Designing a nanobody against arsenate reductase

The target is an arsenate reductase from Methanomicrobiales, possibly a single domain of the full protein. All binding outcomes and structures here come from computation, and none has been measured.

Target sequence: MKQKVLFIGTNNAARTQMAEGYLRARYGDRYEACSAGIAPTALDPLAARMMGEIGVDISKQRAKDLALFDGKEMDYVVVLCAGGVCPMFPWAKETIHVDFPDPGRATGTPDKVMAAYRRSRDAVTAWLDGRFGVK

Starting nanobody: QVQLQESGGGLVQPGGSLRLSCAASGSISSINLMGWYRQDPGKGRELVALITKRGMIFYAGSVKGRFTISRDNAKNTVYLEMSSLKPEDTAVYYCNARRILSLDEREDFWGQGTQVTVSS

In silico complex, binder last:
């Protein structure tokens, strides 16, 4: 059966959404991907655009409250927390902490902001390929 | 309608301890999580701690290791045990309850607030 992977962040807007979409698109035969946030906002349209550049459509994904996963067992919980503010999800067989740059904090010209989103996407997808792509 | 009743605030010396309580009443069967926020004058509310119905817990980094949140489901009451209190913990503390209405829609309920003052 597919192993369940939950990506947890603060807003569930960019990094966790890219992770959910990528894992589902590339490794969905082995993994059931989902994501949530402590204080969810909305899917970040720049994150959706950046995933579209690599052929992954996340436009229908939604920011979700972490409380929706209350009591739900997961094989892996991947916590994407900058600044050390992370929940403890007690129903995980394995918890992995990984820190990716938050592209939503990027400032400057539109080109600089988009470059930050691409760097974040590339970091997330490379990490997922290394962690979940090789058996 | 959800009503939240806080208690336990007060004045304490640095290094001291306090215990806040928040009793929930009304239409509470659909509440997914409860917790505490705090607010300095002129600033927005800062999340302090959350606890879900089944016991998932979150702490702000500034209070982790010093504060403990717990829940008595039979009494519909959430507690915040505060220890090693610092002057920067001085704030009005608000109890929060959250109902999740859909994947991306939620409703928040707030208590009246209780003052915590840590002064040397």
């Amino acid at each position: 059966m597919k192993q369940k992977v939950l990506f947890i962040g603060t807003n569930n807007a960019a990094r966790t959404q890219m992770a959910e979409g990528y894992l589902r698109a590339r490794y969905g035969d082995r993994y059931e991907a989902c994501s949530a946030g402590i204080a969810p906002t909305a899917l970040d349209p720049l994150a959706a655009r950046m995933m579209g550049e690599i052929g992954v459509d996340i436009s229908k994904q939604r920011a979700k409250d972490l409380a929706l996963f209350d009591g739900k067992e997961m094989d892996y919980v991947v916590v994407l927390c900058a600044g050390g503010v992370c929940p403890m999800f007690p129903w995980a067989k394995e918890t992995i902490h990984v820190d990716f740059p938050d592209p939503g904090r990027a400032t400057g010209t539109p080109d600089k902001v988009m470059a930050a989103y691409r760097r974040s996407r590339d970091a997330v997808t490379a990490w997922l390929d290394g962690r979940f792509g090789v058996k | 309608q959800v009503q939240l009743q806080e208690s336990g605030g007060g004045l304490v010396q640095p290094g001291g301890s306090l215990r806040l309580s928040c009793a929930a009443s009304g239409s509470i069967s659909s509440i997914n999580l409860m917790g505490w926020y705090r607010q300095d004058p002129g600033k927005g509310r800062e999340l302090v701690a959350l606890i879900t119905k089944r016991g998932m817990i979150f702490y702000a980094g500034s209070v982790k290791g010093r504060f403990t949140i717990s829940r008595d489901n039979a009494k519909n009451t959430v507690y915040l045990e505060m220890s090693s209190l610092k002057p920067e913990d001085t704030a009005v503390y608000y109890c929060n309850a959250r109902r999740i209405l859909s994947l991306d829609e939620r409703e928040d309920f707030w208590g009246q607030g209780t003052q915590v003052t840590v002064s040397s």

Residues are numbered sequentially along each chain, without an antibody numbering scheme. The nanobody sits on a surface made mostly of loops, plus a helical stretch at target L66 to L68. In CDR2, T52 and the backbones of K53 and R54 hydrogen-bond to target D70. Binder M56 lies against target L66, F89, P90 and W91, and binder F58 against target I38, V85, C86 and P87. In CDR3, R98 and R106 form salt bridges with target D65, D104 pairs with target R62, and I100 covers target D65, A67 and L68. Each new design is made from, and compared with, the best so far, called the working design.

1. K53R leaves predicted binding about the same. Both lysine and arginine hydrogen-bond to target D70 through the backbone, which a side-chain swap need not disturb. Binder F58 loses contact with target C86, and binder R106 loses its hydrogen bond to the target P40 backbone, at no evident cost. The start remains the working design.

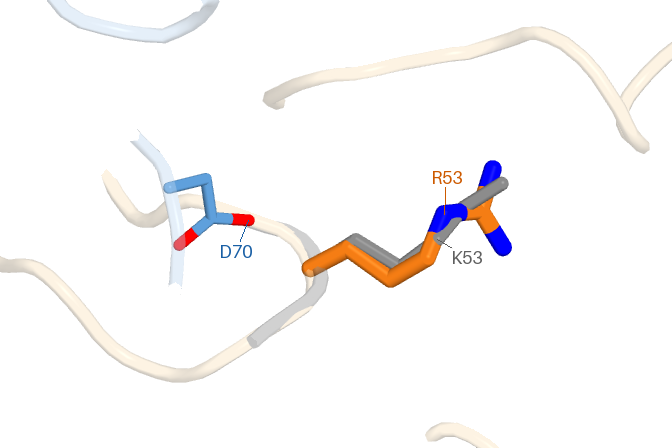
K53R beside target D70, with the old side chain gray, the new one orange and target residues blue. Each close-up shows one of several predicted models, with close polar atoms joined by dashes; the discussion ignores those that don't recur across predictions.

2. R54N ranks level with the working design. Asparagine keeps the backbone hydrogen bond to target D70 and the packing on D70 and W91, and adds a further hydrogen bond to D70. Binder R106 again loses its bond to the target P40 backbone. A positive charge at 54 seems dispensable, but the mutation is not kept.

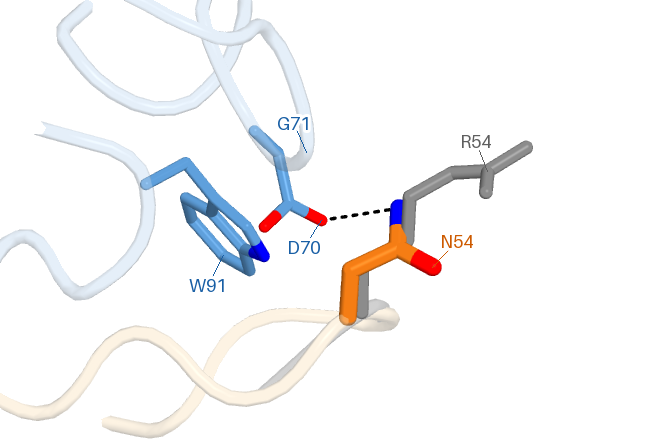
R54N with target D70, G71 and W91.

3. I100F+R106N comes out behind in the prediction. Phenylalanine covers the same target residues as isoleucine: D65, A67 and L68. The short, neutral asparagine only grazes target D65, giving up arginine's salt bridge there and its contacts with target P40. That loss is a plausible cause, though the mutations are not separated. Both are dropped.

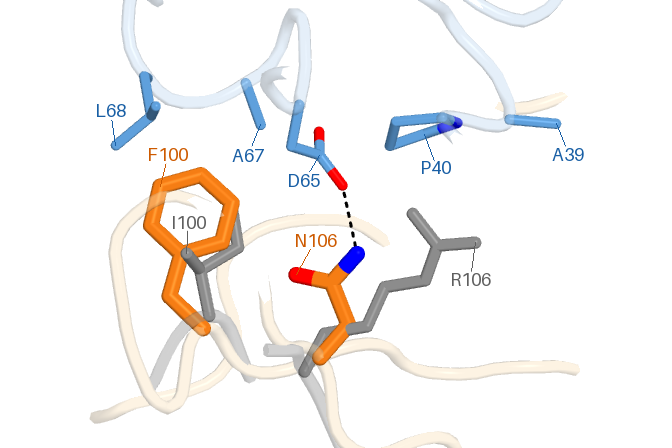
I100F+R106N with target A39, P40, D65, A67 and L68.

4. With L33G+R106N, the modelled interface deteriorates sharply, and no reliable pose emerges. Binder L33, in CDR1, sits just within reach of target D65 and A67. Glycine removes that side chain and may loosen the loop. The drop exceeds that of design 3, which shares R106N, hinting that position 33 matters, but there are no new contacts to inspect. The pair is discarded.

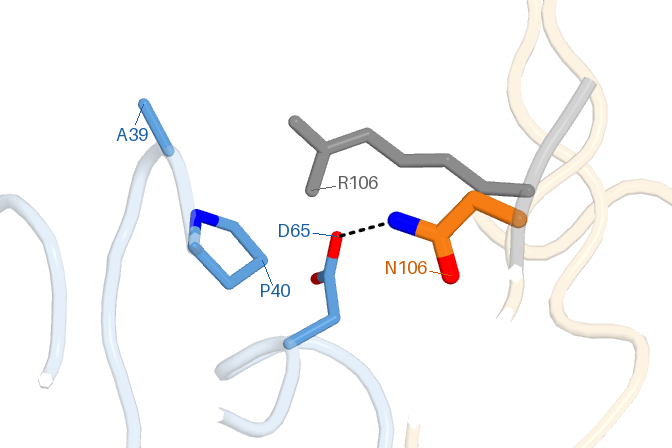
The R106N mutation with target A39, P40 and D65.

5. I57K+Y59R makes no real difference in silico. Where binder I57 brushes target P87 and M88, K57 forms a backbone-to-backbone hydrogen bond with M88. Position 59 stays peripheral, with tyrosine skimming target V85 and arginine skimming V85, C86 and M88. Neither new charge finds a partner in this largely nonpolar region, and the working design stands.

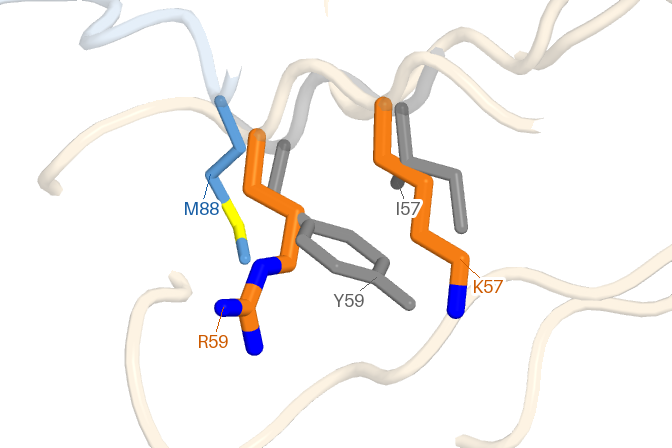
I57K+Y59R near target M88.

6. I57L+L103E outperforms the working design in silico. L57 gains the backbone hydrogen bond with target M88. In CDR3, L103 rests on target R62 and K64, whereas E103 rests on K64 alone. A glutamate may suit these positive neighbours, although no salt bridge appears. The M88 bond also forms in design 5 without a gain, and neither mutation can be credited separately. Both enter the working design.

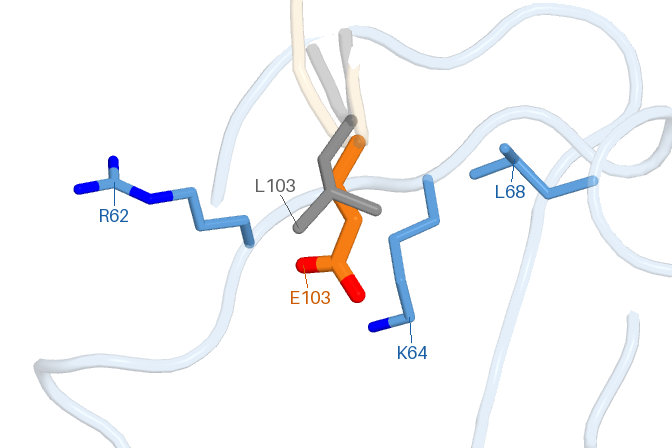
The L103E mutation with target R62, K64 and L68.

7. L50K+T52R ranks far worse and yields no dependable pose. In the working design, binder L50 lies at the edge of target I38, while T52 packs against target D70 and hydrogen-bonds to it. Long, charged side chains may crowd a space that suits a small hydroxyl group, or place charge beside a nonpolar surface. Which mutation does the damage is unknown, and neither is kept.

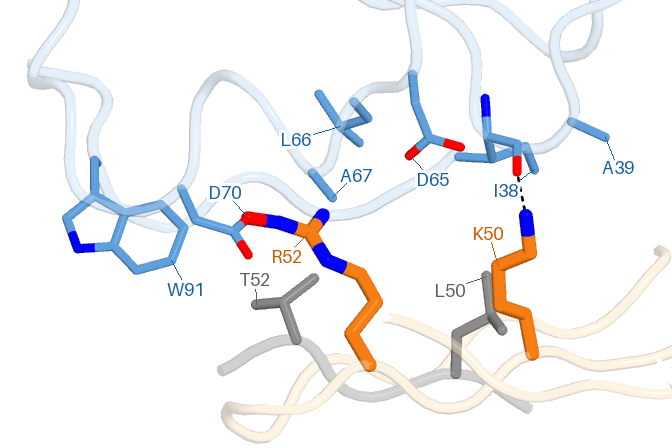
L50K+T52R with target I38, A39, D65, L66, A67, D70 and W91.

8. For L50Y+L57M, predicted binding is essentially unchanged. The tyrosine ring makes fuller contact with target I38 than leucine does, and methionine preserves the backbone bond to target M88. Position 50 apparently has room for a ring, but the added contact brings no net gain. Both leucines stay.

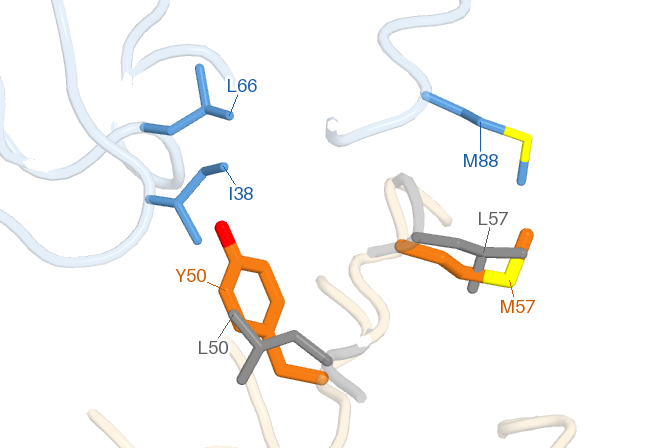
L50Y+L57M with target I38, L66 and M88.

9. R106Y underperforms in silico. Arginine lies against target P40 and forms a salt bridge with target D65, while tyrosine makes only glancing contact with P40 and cannot supply the charge. This single mutation shows that position 106 matters in its own right, and supports the suspicion raised by design 3. R106 is retained.

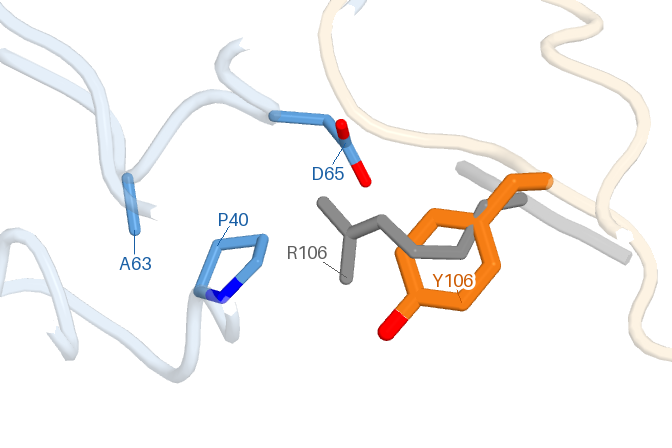
R106Y with target P40, A63 and D65.

10. R54T+R98N falls far behind in the prediction, with no trustworthy pose. Binder R54 normally contacts target D70, G71 and W91, and binder R98 bridges to target D65 and hydrogen-bonds to the target I38 backbone. Since position 54 tolerates asparagine, losing R98 is the likelier cause, but the branched threonine could also disturb the CDR2 turn. Both are set aside.

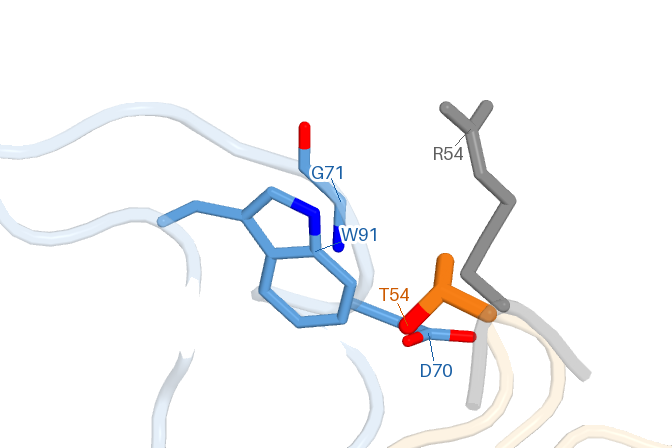
R54T, with the variant laid onto the earlier design's pose, beside target D70, G71 and W91.

11. K53R, now on the updated working design, again ranks about the same. The backbone hydrogen bond to target D70 persists, and binder M56 picks up contact with target P90. As in design 1, the two basic side chains look interchangeable, so lysine stays.

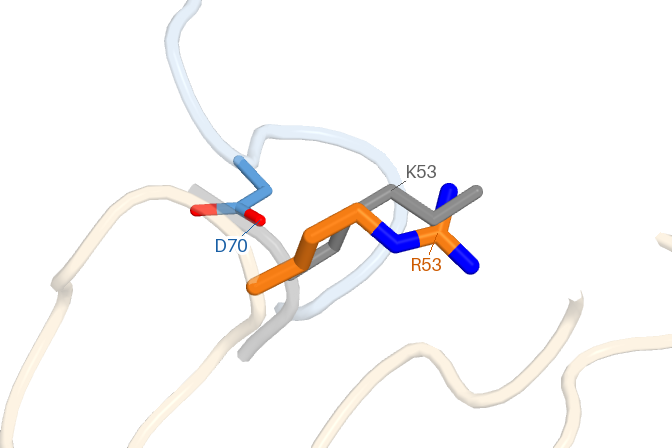
K53R beside target D70.

12. With F58V, predicted binding is stronger. Phenylalanine contacts target I38, C86 and P87; valine keeps I38 and P87 and lets go of C86. The contacts alone do not explain the gain. A compact hydrophobic side chain may settle more easily against this patch, and valine is well suited to a beta strand. V58 joins the working design.

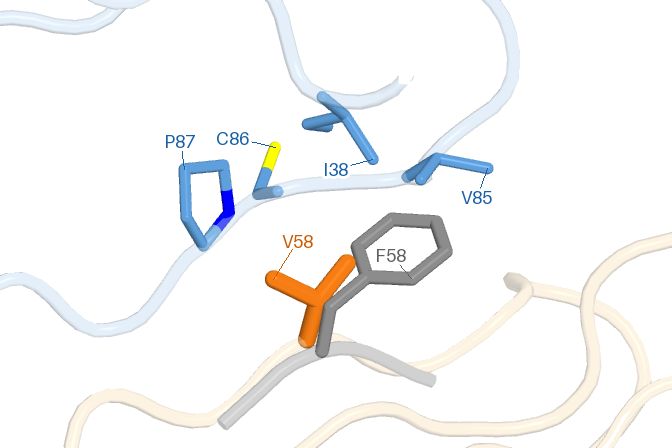
F58V with target I38, V85, C86 and P87.

13. D104T neither helps nor hurts in the prediction. In the current working design, the aspartate only skims target R62, despite their salt bridge at the start. Threonine packs against R62 more closely but carries no charge. An acid here seems optional, though D104 remains.

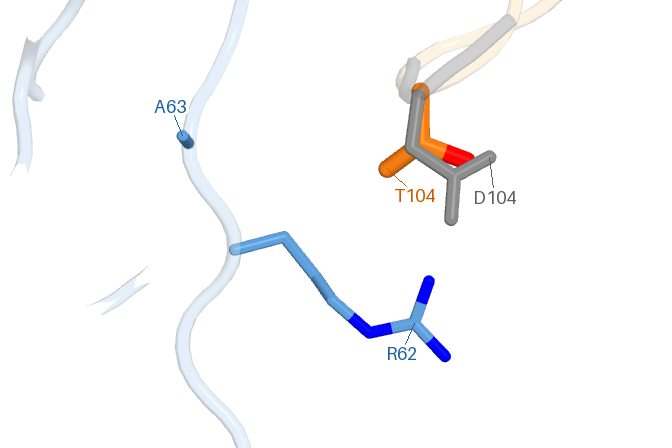
D104T with target R62 and A63.

14. R106F ranks worse. Phenylalanine maintains the packing on target P40 but loses the salt bridge to target D65, and binder E103 slips off target L68. Covering the proline is apparently not enough, which points to the charge as arginine's useful feature. The mutation is dropped.

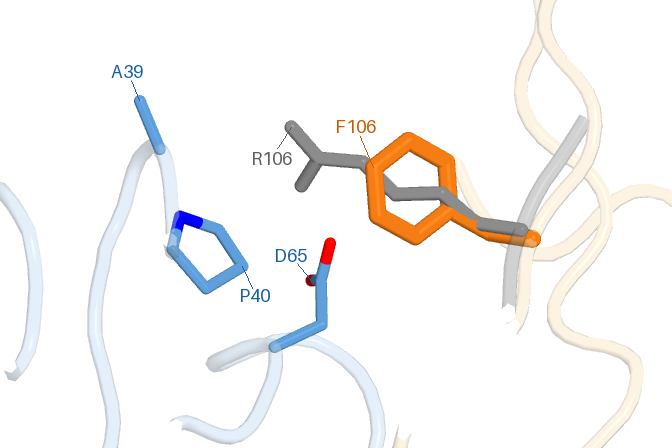
R106F with target A39, P40 and D65.

15. Predicted binding is weaker for L50F+R106L. F50 packs on target I38, much as tyrosine does in design 8. L106 scarcely reaches target D65, losing both the salt bridge and the contact with target P40, and binder R98 loses its bond to the target I38 backbone. The result fits the other replacements of R106, although F50 may contribute. Neither is carried forward.

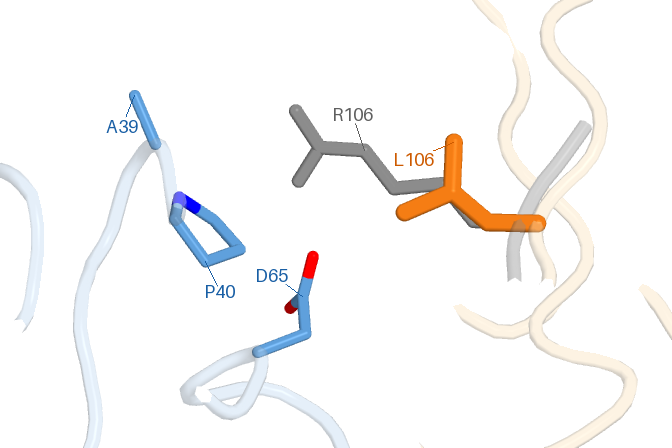
The R106L mutation with target A39, P40 and D65.

16. N32S holds the modelled interface steady. Asparagine and serine both make only marginal contact with target A67 and D70. Exchanging small polar residues at this fringe of CDR1 seems to matter little, and N32 stays.

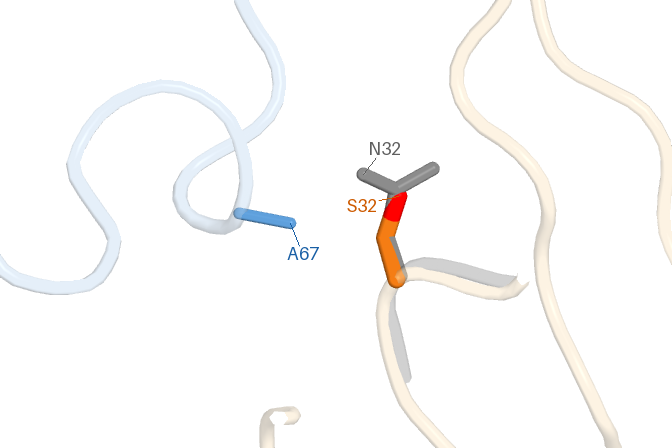
N32S near target A67.

17. G55V ties with the working design in silico. Glycine lies at the margin of target D70 and W91, and valine at the margin of D70 only. The CDR2 turn appears to accept the branched side chain without putting it to use. Glycine is kept.

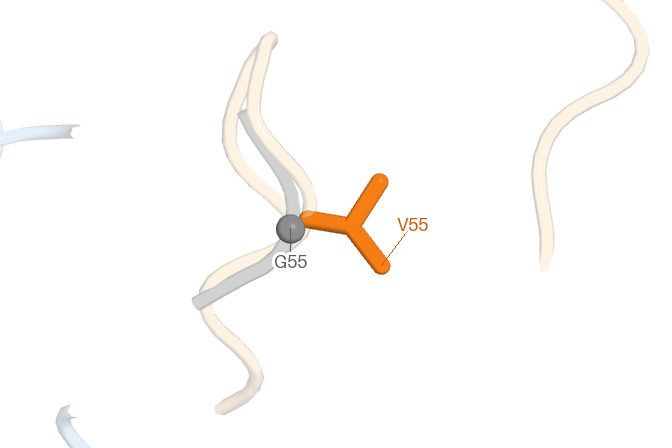
G55V, with no target residue close enough to be drawn.

18. With L33R, the modelled interface improves. Where leucine hardly reaches target D65 and A67, arginine forms a salt bridge with D65, packs on A67 and hydrogen-bonds to the target I38 backbone. Its neighbours adjust: binder R98 gives up its own bond to I38, and binder R106 trades its D65 salt bridge for packing. Binder T52 gains contact with target A67, while binder E103 loses target L68. R33 thus takes over these polar roles, perhaps from a better angle, and is carried forward.

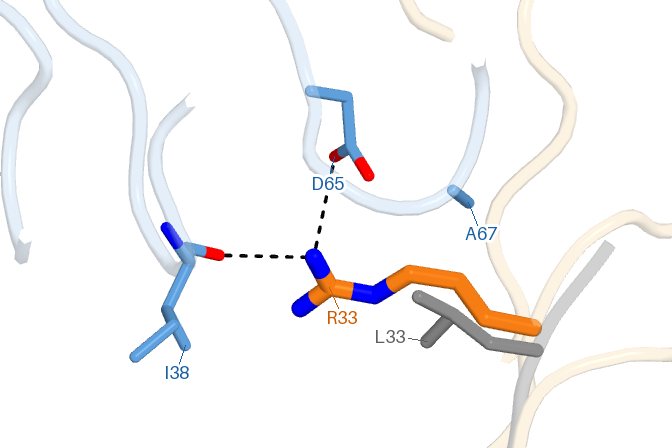
L33R with target I38, D65 and A67.

Design 18 is the best overall. It carries L33R+I57L+F58V+L103E, ranks far better than the start and has a confidently predicted interface.

Final nanobody: QVQLQESGGGLVQPGGSLRLSCAASGSISSINRMGWYRQDPGKGRELVALITKRGMLVYAGSVKGRFTISRDNAKNTVYLEMSSLKPEDTAVYYCNARRILSEDEREDFWGQGTQVTVSS

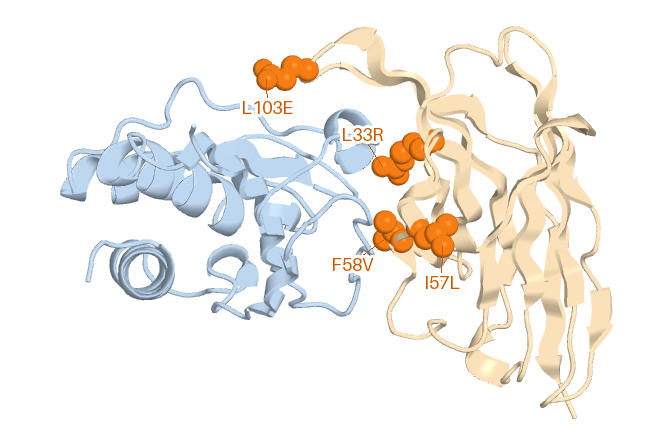
The whole final complex, with the target pale blue, the binder pale orange and side chains that differ from the start as orange spheres.

The predictions favor arginines around target D65. Binder R33 and R98 form the final salt bridges, and R33 also reaches the target I38 backbone. R106 lies against target P40 and D65. Every design with a neutral residue at 106 ranks worse, although all of them precede R33.

At target D70, the favored arrangement is a small hydrogen-bonding T52 together with the backbones of binder 53 and 54, where some side-chain variation is tolerated. The nonpolar surface is served by binder M56 on target L66 and F89 to W91, and by a compact V58, preferred to phenylalanine, on target I38, V85 and P87. Between them, the backbone of binder L57 bonds to target M88. Binder I100 covers target A67 and L68, and acidic E103 and D104 face target K64 and R62, though the evidence that their charges help is limited.

The predictions argue against removing arginine at 106, and against the combinations that put glycine at 33, long basic residues at 50 and 52, or short neutral residues at 54 and 98. The changes tried at binder 32, 55 and 59, and added aromatic bulk at 50, bring no predicted benefit.